Engineer: The target is the T9SS type A sorting domain-containing protein from Aureispira sp. CCB-QB1: ELNNAGYEVEHALPSTGAPEFNQIGYVNGAGTTTTAQYYDYKVPNLIPGVHYFRLKQVDFDGTSTYTEVQSLTVETPIVQKLFPTVLHKESNTVYLQVAKDDRYQIEIITALGQVVASYNTSIESNAYHEIDFDINRYVSGIYFIKVSSRYASFTRKIRVE

The starting design is a 63-residue minibinder: MDSAAERFRRRLAEARRLAADGRLSAFSASTDLDPSAPFALYVLLVLDEDGDLRIDFLRAPRR

Folding the sequences together gives this model.
Amino acid sequence: ELNNAGYEVEHALPSTGAPEFNQIGYVNGAGTTTTAQYYDYKVPNLIPGVHYFRLKQVDFDGTSTYTEVQSLTVETPIVQKLFPTVLHKESNTVYLQVAKDDRYQIEIITALGQVVASYNTSIESNAYHEIDFDINRYVSGIYFIKVSSRYASFTRKIRVE
Amino acid sequence: MDSAAERFRRRLAEARRLAADGRLSAFSASTDLDPSAPFALYVLLVLDEDGDLRIDFLRAPRR
Repeated sequence: ELNNAGYEVEHALPSTGAPEFNQIGYVNGAGTTTTAQYYDYKVPNLIPGVHYFRLKQVDFDGTSTYTEVQSLTVETPIVQKLFPTVLHKESNTVYLQVAKDDRYQIEIITALGQVVASYNTSIESNAYHEIDFDINRYVSGIYFIKVSSRYASFTRKIRVE
Repeated sequence: MDSAAERFRRRLAEARRLAADGRLSAFSASTDLDPSAPFALYVLLVLDEDGDLRIDFLRAPRR
């Protein structure tokens, strides 16, 4: 059991029956060791929806053990672009592109969590919406812009210099 | 120099900070996944704002 050959990274999507797992990756193990071992693996481009993951530990003797199944939900993205993320006194507009025509709430939030501006507007996905900071009202520092629809929200950090 | 356990703990702390700030789409951290095994296995799944998943895991000797 200390003869670790590696780990299979396995993935499934929901189905009408039990989820069917498929191997999407493999990470080489360190074999037999008395020290802790750290591993990482990247899975790009998950589609929206529920995703299931598990690891299969494989030992050199051919035995294997599965971890418990982990689940994650990938939300449908609502923001495509939001820029710039650093503002200066002479340039105080942030441009927002949303993924879908809808009605959105836009909030500006301080580093301490105080909402200092909030409004609702309809935004079309084929154009940029302009978010104007009243830079004369805001001290330099960290702020967050939160974009919300009836389905989801998105938050991005902005620095005001 | 970071040990494997220290690196995993740093990643977990970072994920918790980002989640508290609303900067992650999702994350999941598991406890020891097979308590009968001669080693402990911990897994951290982090989904960033761009829809990319990173899986971090730690295989640690039991004490």

How does it sit?

Analyst: Its third strand pairs with the target's strand from Gln37 to Val43. Its second strand lies against target Tyr7, Phe53 and Leu72, and its helix rests on target Tyr38. All structures and binding effects here are computed, not measured.

Engineer: Take Ala4Asp, Arg7Asp and Asp56Arg. All three original residues touch target Tyr38, and Asp56 sits near the like-charged target Asp40. Is this design stronger or weaker?

Analyst: Weaker, by prediction. Arg56 forms a salt bridge with target Asp40, but Asp7 hardly reaches Tyr38. Reduced helix packing may outweigh the charge pairing.

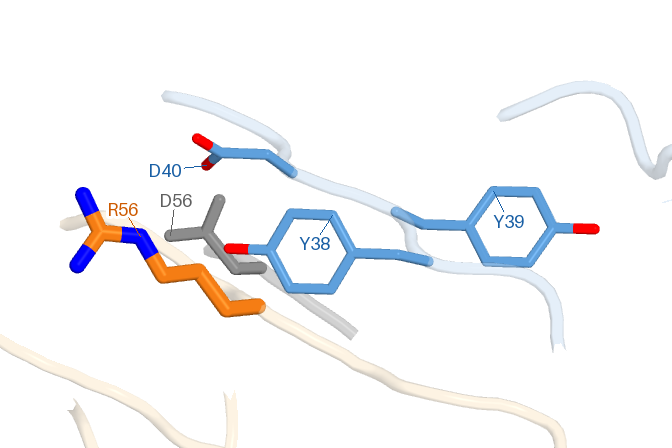
Asp56Arg beside target Tyr38 and Asp40, with the old side chain gray, the new one orange and target residues blue. Here and below, any dashes link polar atoms that lie close in one sampled model; a bond that most other predictions lack is treated as absent in the text.

Engineer: Is binding gained or reduced with Leu53Ala and Arg59His? Leu53 packs against target Val43, Leu46, Phe53 and Leu72, and Arg59 against target Asn4.

Analyst: Neither; predicted binding is about unchanged. Ala53 keeps only its backbone bond to target Val43, while His59 hydrogen-bonds to target Glu1. A loss and a gain may cancel.

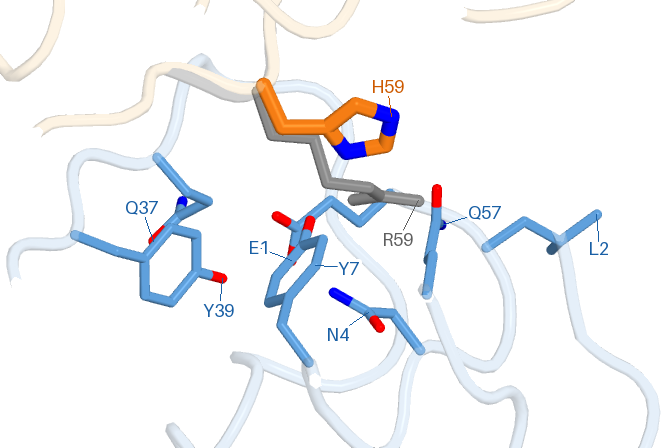
Arg59His near target Glu1, Asn4 and Tyr7.

Engineer: What should I expect from Arg59His with Leu24Ile, in a loop with no steady target contact?

Analyst: Probably improved binding, so this becomes the working design. His59 hydrogen-bonds to target Glu1 and Tyr7, and binder Ser30 to target Glu68. Ile24 makes no steady contact either, so histidine's compact polar ring is the likelier contributor, though neither change is isolated.

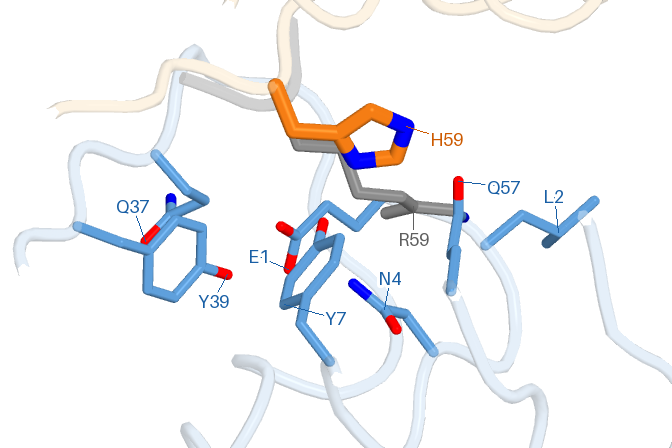
Arg59His among target Glu1, Tyr7 and Gln37.

Engineer: Ala26 grazes target Leu72, and Asp56 still faces target Asp40. Should I worry about Ala26Gly with Asp56Arg?

Analyst: Yes, binding is predicted to worsen. The salt bridge to Asp40 forms, but binder Arg7 leaves target Tyr38. Flexible glycine may also loosen the first strand.

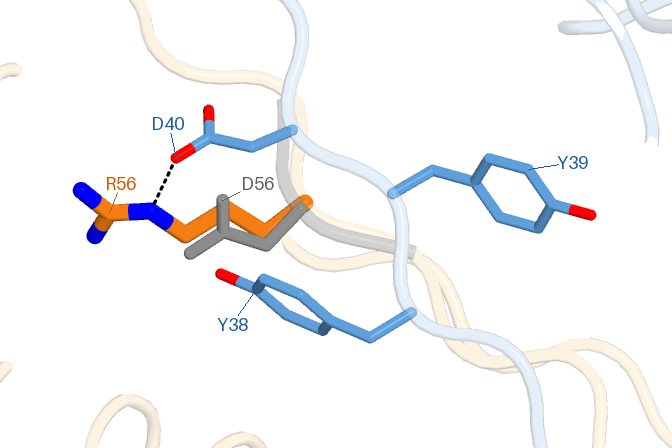
Asp56Arg beside target Tyr38, Tyr39 and Asp40.

Engineer: Do Leu47Val, Asp52Ile and Leu53Gln improve or worsen binding? Leu47 touches target Val74, Asp52 bonds to target Asn45's backbone, and Leu53 meets the hydrophobic patch around target Phe53.

Analyst: They worsen it greatly in the prediction, and no reliable pose emerges. Plausibly, isoleucine forfeits a hydrogen bond and polar glutamine suits the patch poorly.

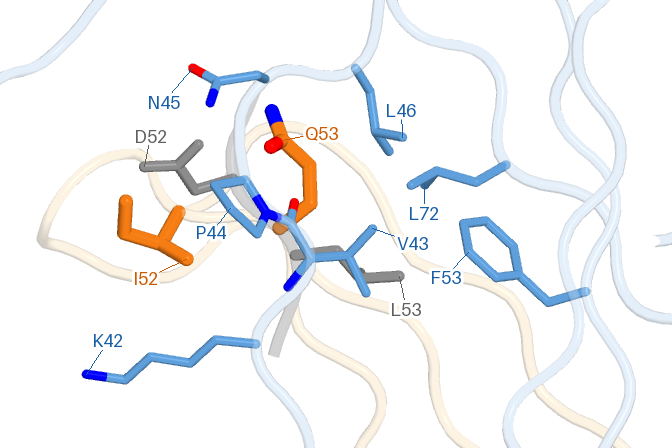
Leu53Gln and Asp52Ile near target Asn45, Leu46 and Phe53.

Engineer: Explain what Asp21Tyr, Leu53Ile and Phe57Trp do. Asp21 brushes target Thr155, Leu53 occupies that patch, and Phe57 nestles among target Tyr7, Val27, Tyr39 and Leu55.

Analyst: They impair modelled binding. Tyr21 has no steady contact, Ile53 trades target Val43 packing for Leu72, and Trp57 additionally reaches target Asp40 and Tyr41. The bigger ring may strain the fit, since binder Gly51 loses its backbone bond to target Leu46.

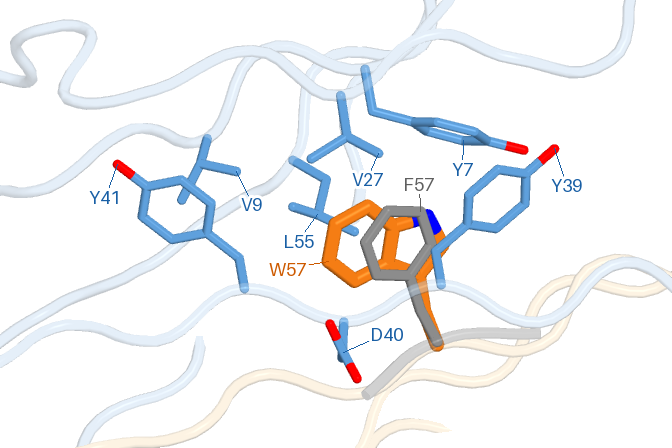
Phe57Trp among target Tyr7, Val27, Tyr39 and Leu55.

Engineer: Ala4 grazes target Ala36, Ser30 bonds to target Glu68, and Leu58 covers target Ala36 and Tyr38. Stronger or weaker with Ala4Leu, Ser30Asn and Leu58Lys?

Analyst: Far weaker, as computed. Leu4 only skims Tyr38, Asn30 loses the Glu68 bond, and Lys58 loses Ala36. A charged side chain may be a poor cover for that surface.

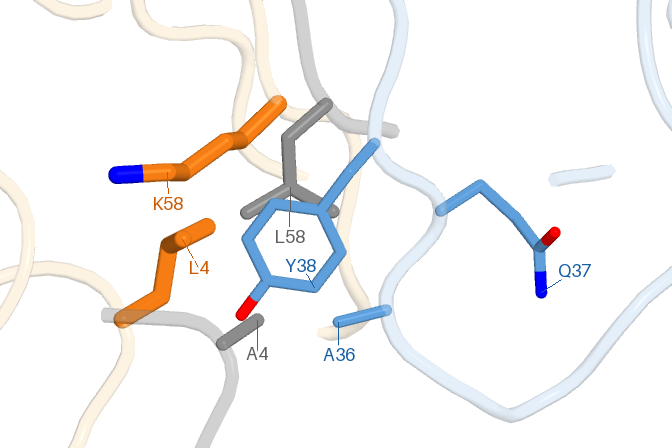
Leu58Lys and Ala4Leu near target Ala36, Gln37 and Tyr38.

Engineer: Is binding gained or reduced with Val43Gly, Leu45Val and Pro61Asn? Binder Val43 contacts target Leu55 and Gln70, Leu45 contacts target Phe53, Gln70 and Leu72, and Pro61 contacts target Thr35.

Analyst: Sharply reduced, the prediction says. Gly43 loses contact and Val45 keeps only Leu72, while Asn61 bonds to target Thr34's backbone. Shrinking both second-strand side chains probably leaves hydrophobic surface uncovered.

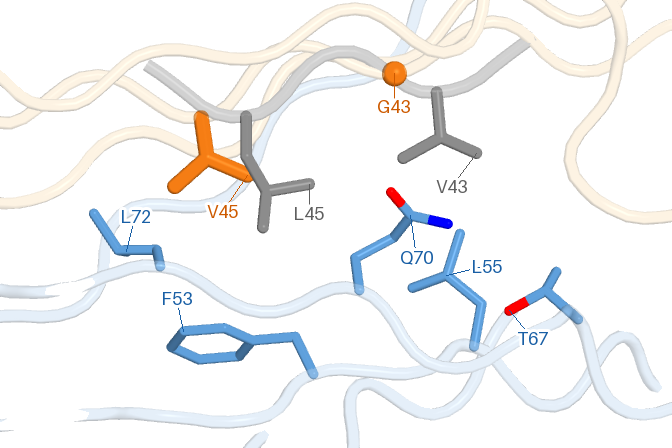
Leu45Val and Val43Gly facing target Phe53, Leu55, Gln70 and Leu72.

Engineer: What is expected from Ala29Gly and Ile55Val? Ala29 brushes target Gln70, and Ile55 pairs with target Tyr41's backbone.

Analyst: Probably diminished binding. Val55 keeps the pairing, but Gly29 loses contact, and binder Ser28 and Ser30 lose bonds to target Gln70 and Glu68. Glycine may slacken that stretch.

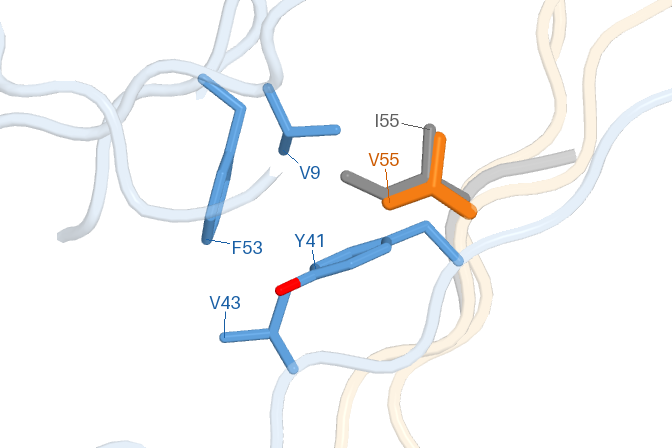
Ile55Val near target Tyr41, Val43 and Phe53.

Engineer: Gly22's backbone bonds to target Thr155, Ala29 brushes Gln70, and His59 bonds to target Glu1 and Tyr7. Could Gly22Asn, Ala29Asn and His59Gly hurt?

Analyst: Yes, predicted binding falls. Asn22 loses Thr155, Asn29 adds little, and Gly59 retains only its backbone bond to target Gln37. The missing hydrogen bonds are a likely cause.

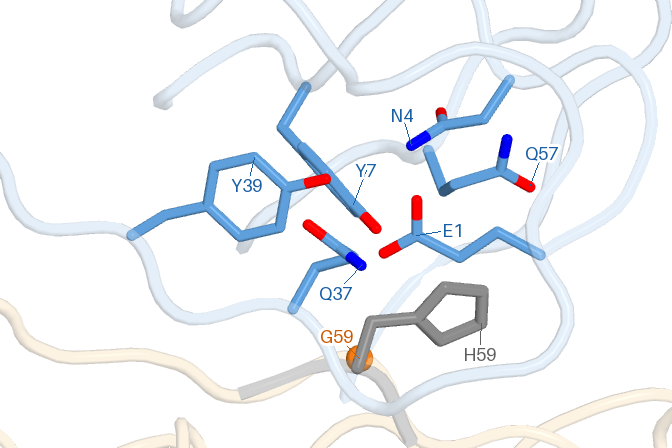
His59Gly near target Glu1, Tyr7 and Gln37.

Engineer: Do Ser30Asn and Phe57Tyr improve or worsen things? Ser30 touches target Glu68 and Gln70, and Phe57 fills the pocket by target Tyr7.

Analyst: They worsen computed binding. Asn30 loses both contacts, and Tyr57 stays in the pocket but loses Tyr7. Its hydroxyl may fit poorly there, though Ser30Asn could also be responsible.

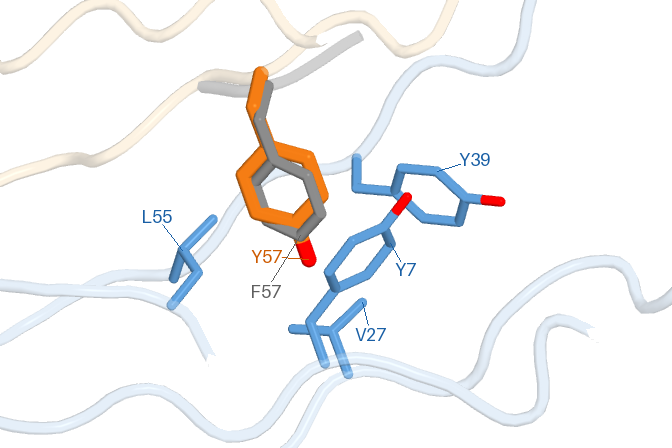
Phe57Tyr among target Tyr7, Val27, Tyr39 and Leu55.

Engineer: Explain the effect of Leu47Phe and His59Asp. Leu47 rests on target Val74, and His59 on target Glu1.

Analyst: They are predicted to impair binding, although Phe47 adds target Leu72. Asp59 still bonds to target Tyr7 but brings a negative charge beside Glu1, which probably repels it.

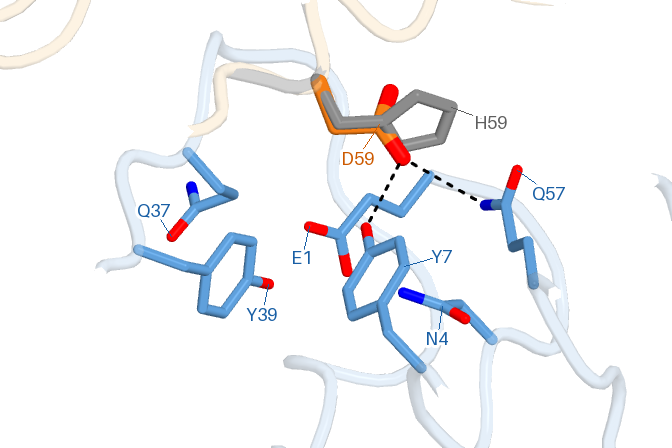
His59Asp beside target Glu1 and Tyr7.

Engineer: Thr31 grazes target Glu68, and binder Phe39 leans on target Glu1. Is a design with Thr31Asp and Phe39Trp stronger or weaker?

Analyst: Neither; it is modelled about on par with the working design. Asp31 still only grazes Glu68, while Trp39 spreads onto target Thr33, Thr34 and Thr35. Lost bonds from binder Ser28 and Ser30 may offset that packing.

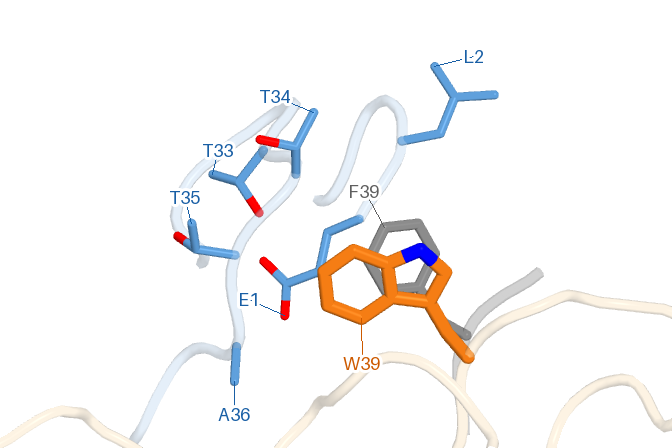
Phe39Trp near target Glu1, Thr33, Thr34 and Thr35.

Engineer: Ala5, Ser25 and Leu33 have no steady target contacts. Is binding gained or reduced with Ala5Glu, Ser25Thr and Leu33Asp?

Analyst: Neither; the prediction barely moves. Glu5 reaches target Ala36, Thr25 stays clear, and Asp33 approaches the like-charged target Glu68. These peripheral positions seem tolerant.

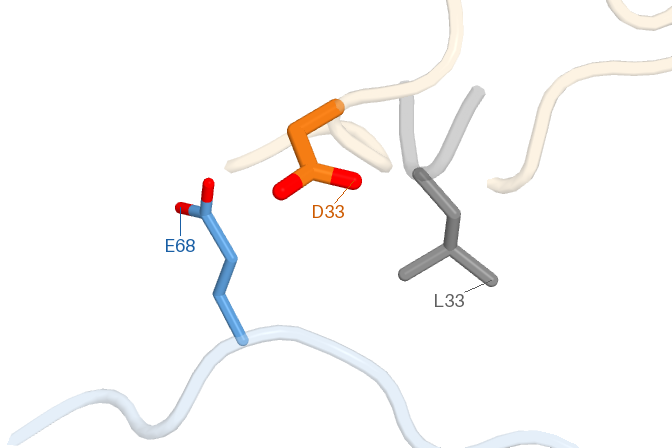
Leu33Asp near target Glu68, with the old binder laid onto the new pose.

Engineer: What do you expect from Ala4Gly, Phe57Tyr and Pro61Ser? Ala4 grazes target Ala36, Phe57 fills its pocket, and Pro61 rests on target Thr35.

Analyst: Probably much diminished binding. The pose shifts, Tyr57 leaves the pocket, Gly4 loses contact, and Ser61 only skims target Thr33. Tyrosine stayed in the pocket earlier, so added flexibility from the other changes may contribute.

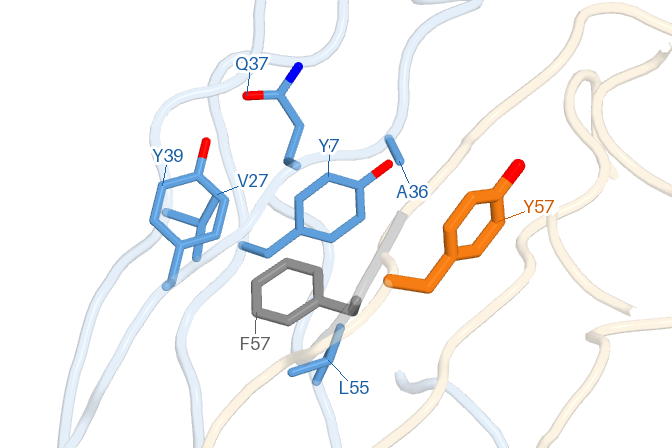
Phe57Tyr with target Tyr7, Val27, Ala36, Gln37 and Tyr39.

Engineer: Leu41 touches target Tyr7 and Thr67, Leu45 spans target Phe53, Gln70 and Leu72, and Asp50 brushes target Arg156. Should Leu41Tyr, Leu45Pro and Asp50Pro worry me?

Analyst: Yes, binding is expected to worsen. Tyr41 keeps both contacts and Pro50 grazes target Pro77, but Pro45 holds only Leu72. Proline, lacking a backbone NH, may also disturb the strand.

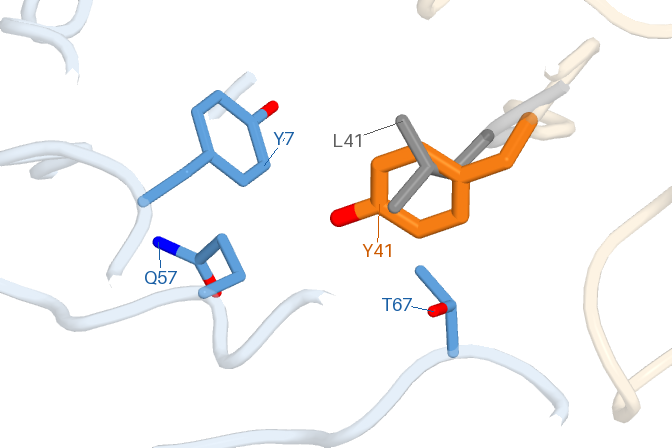
Leu41Tyr near target Tyr7, Gln57 and Thr67.

Engineer: Do Ala19Gln, Leu53Ala and Asp56Arg improve or worsen binding? Ala19 has no steady contact, Leu53 packs against target Val43, Leu46 and Phe53, and Asp56 faces target Asp40.

Analyst: They improve predicted binding, and all are carried forward. Gln19 stays clear, Ala53 keeps just its backbone bond, Arg56 makes a salt bridge with Asp40, and binder Thr31 bonds to target Glu68. Replacing repulsion with attraction plausibly helps, but Arg56 also appears in two weaker designs, so the contacts don't fully explain the gain.

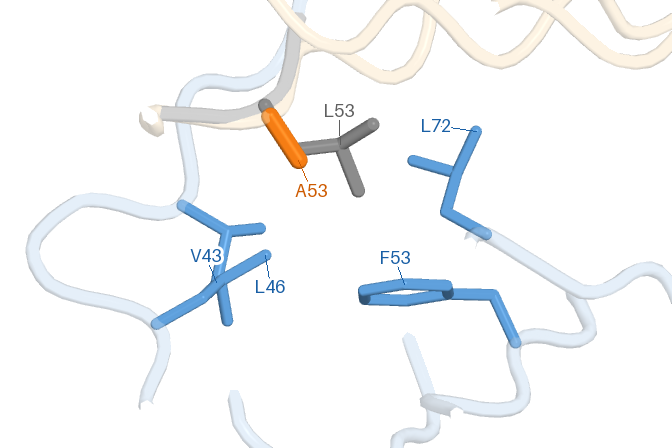
Leu53Ala facing target Val43, Leu46, Phe53 and Leu72.

Engineer: Which design is best overall?

Analyst: That one, combining Ala19Gln, Leu24Ile, Leu53Ala, Asp56Arg and Arg59His. It has a confident modelled interface and is predicted to bind far better than the start.

Its sequence is: MDSAAERFRRRLAEARRLQADGRISAFSASTDLDPSAPFALYVLLVLDEDGDARIRFLHAPRR

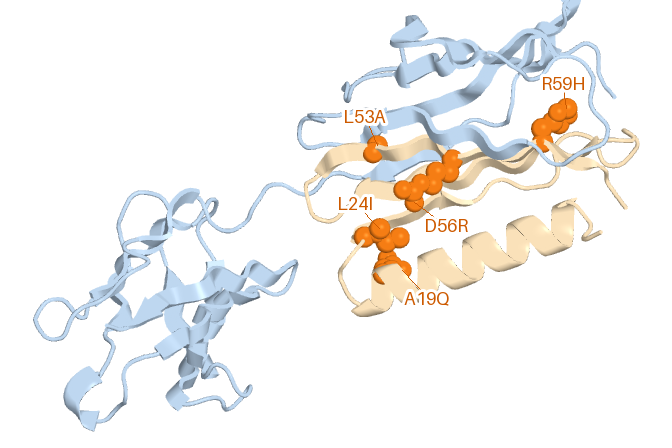
The final complex, with the target pale blue, the binder pale orange and side chains that differ from the start as orange spheres.

Engineer: So what does this target want from a binder?

Analyst: The predictions favor backbone pairing from binder positions 53, 55, 57 and 59 to the target strand from Gln37 to Val43. Around that, they favor hydrophobic side chains: Phe57 in the pocket of target Tyr7, Val27, Tyr39 and Leu55, Leu45 against target Phe53 and Leu72, Val43 against target Gln70, and Leu58 over target Tyr38. Position 53 can be as small as alanine.

Among polar contacts, they favor His59 bonding to target Tyr7, hydroxyl side chains in the binder loop by target Glu68 and, depending on the accompanying changes, Arg56 opposite target Asp40.

They disfavor glycine or proline substitutions in the strands, shorter side chains at binder positions 43 and 45, tyrosine or tryptophan at 57, and an acid at 59. Since changes always come in groups, each preference remains an inference.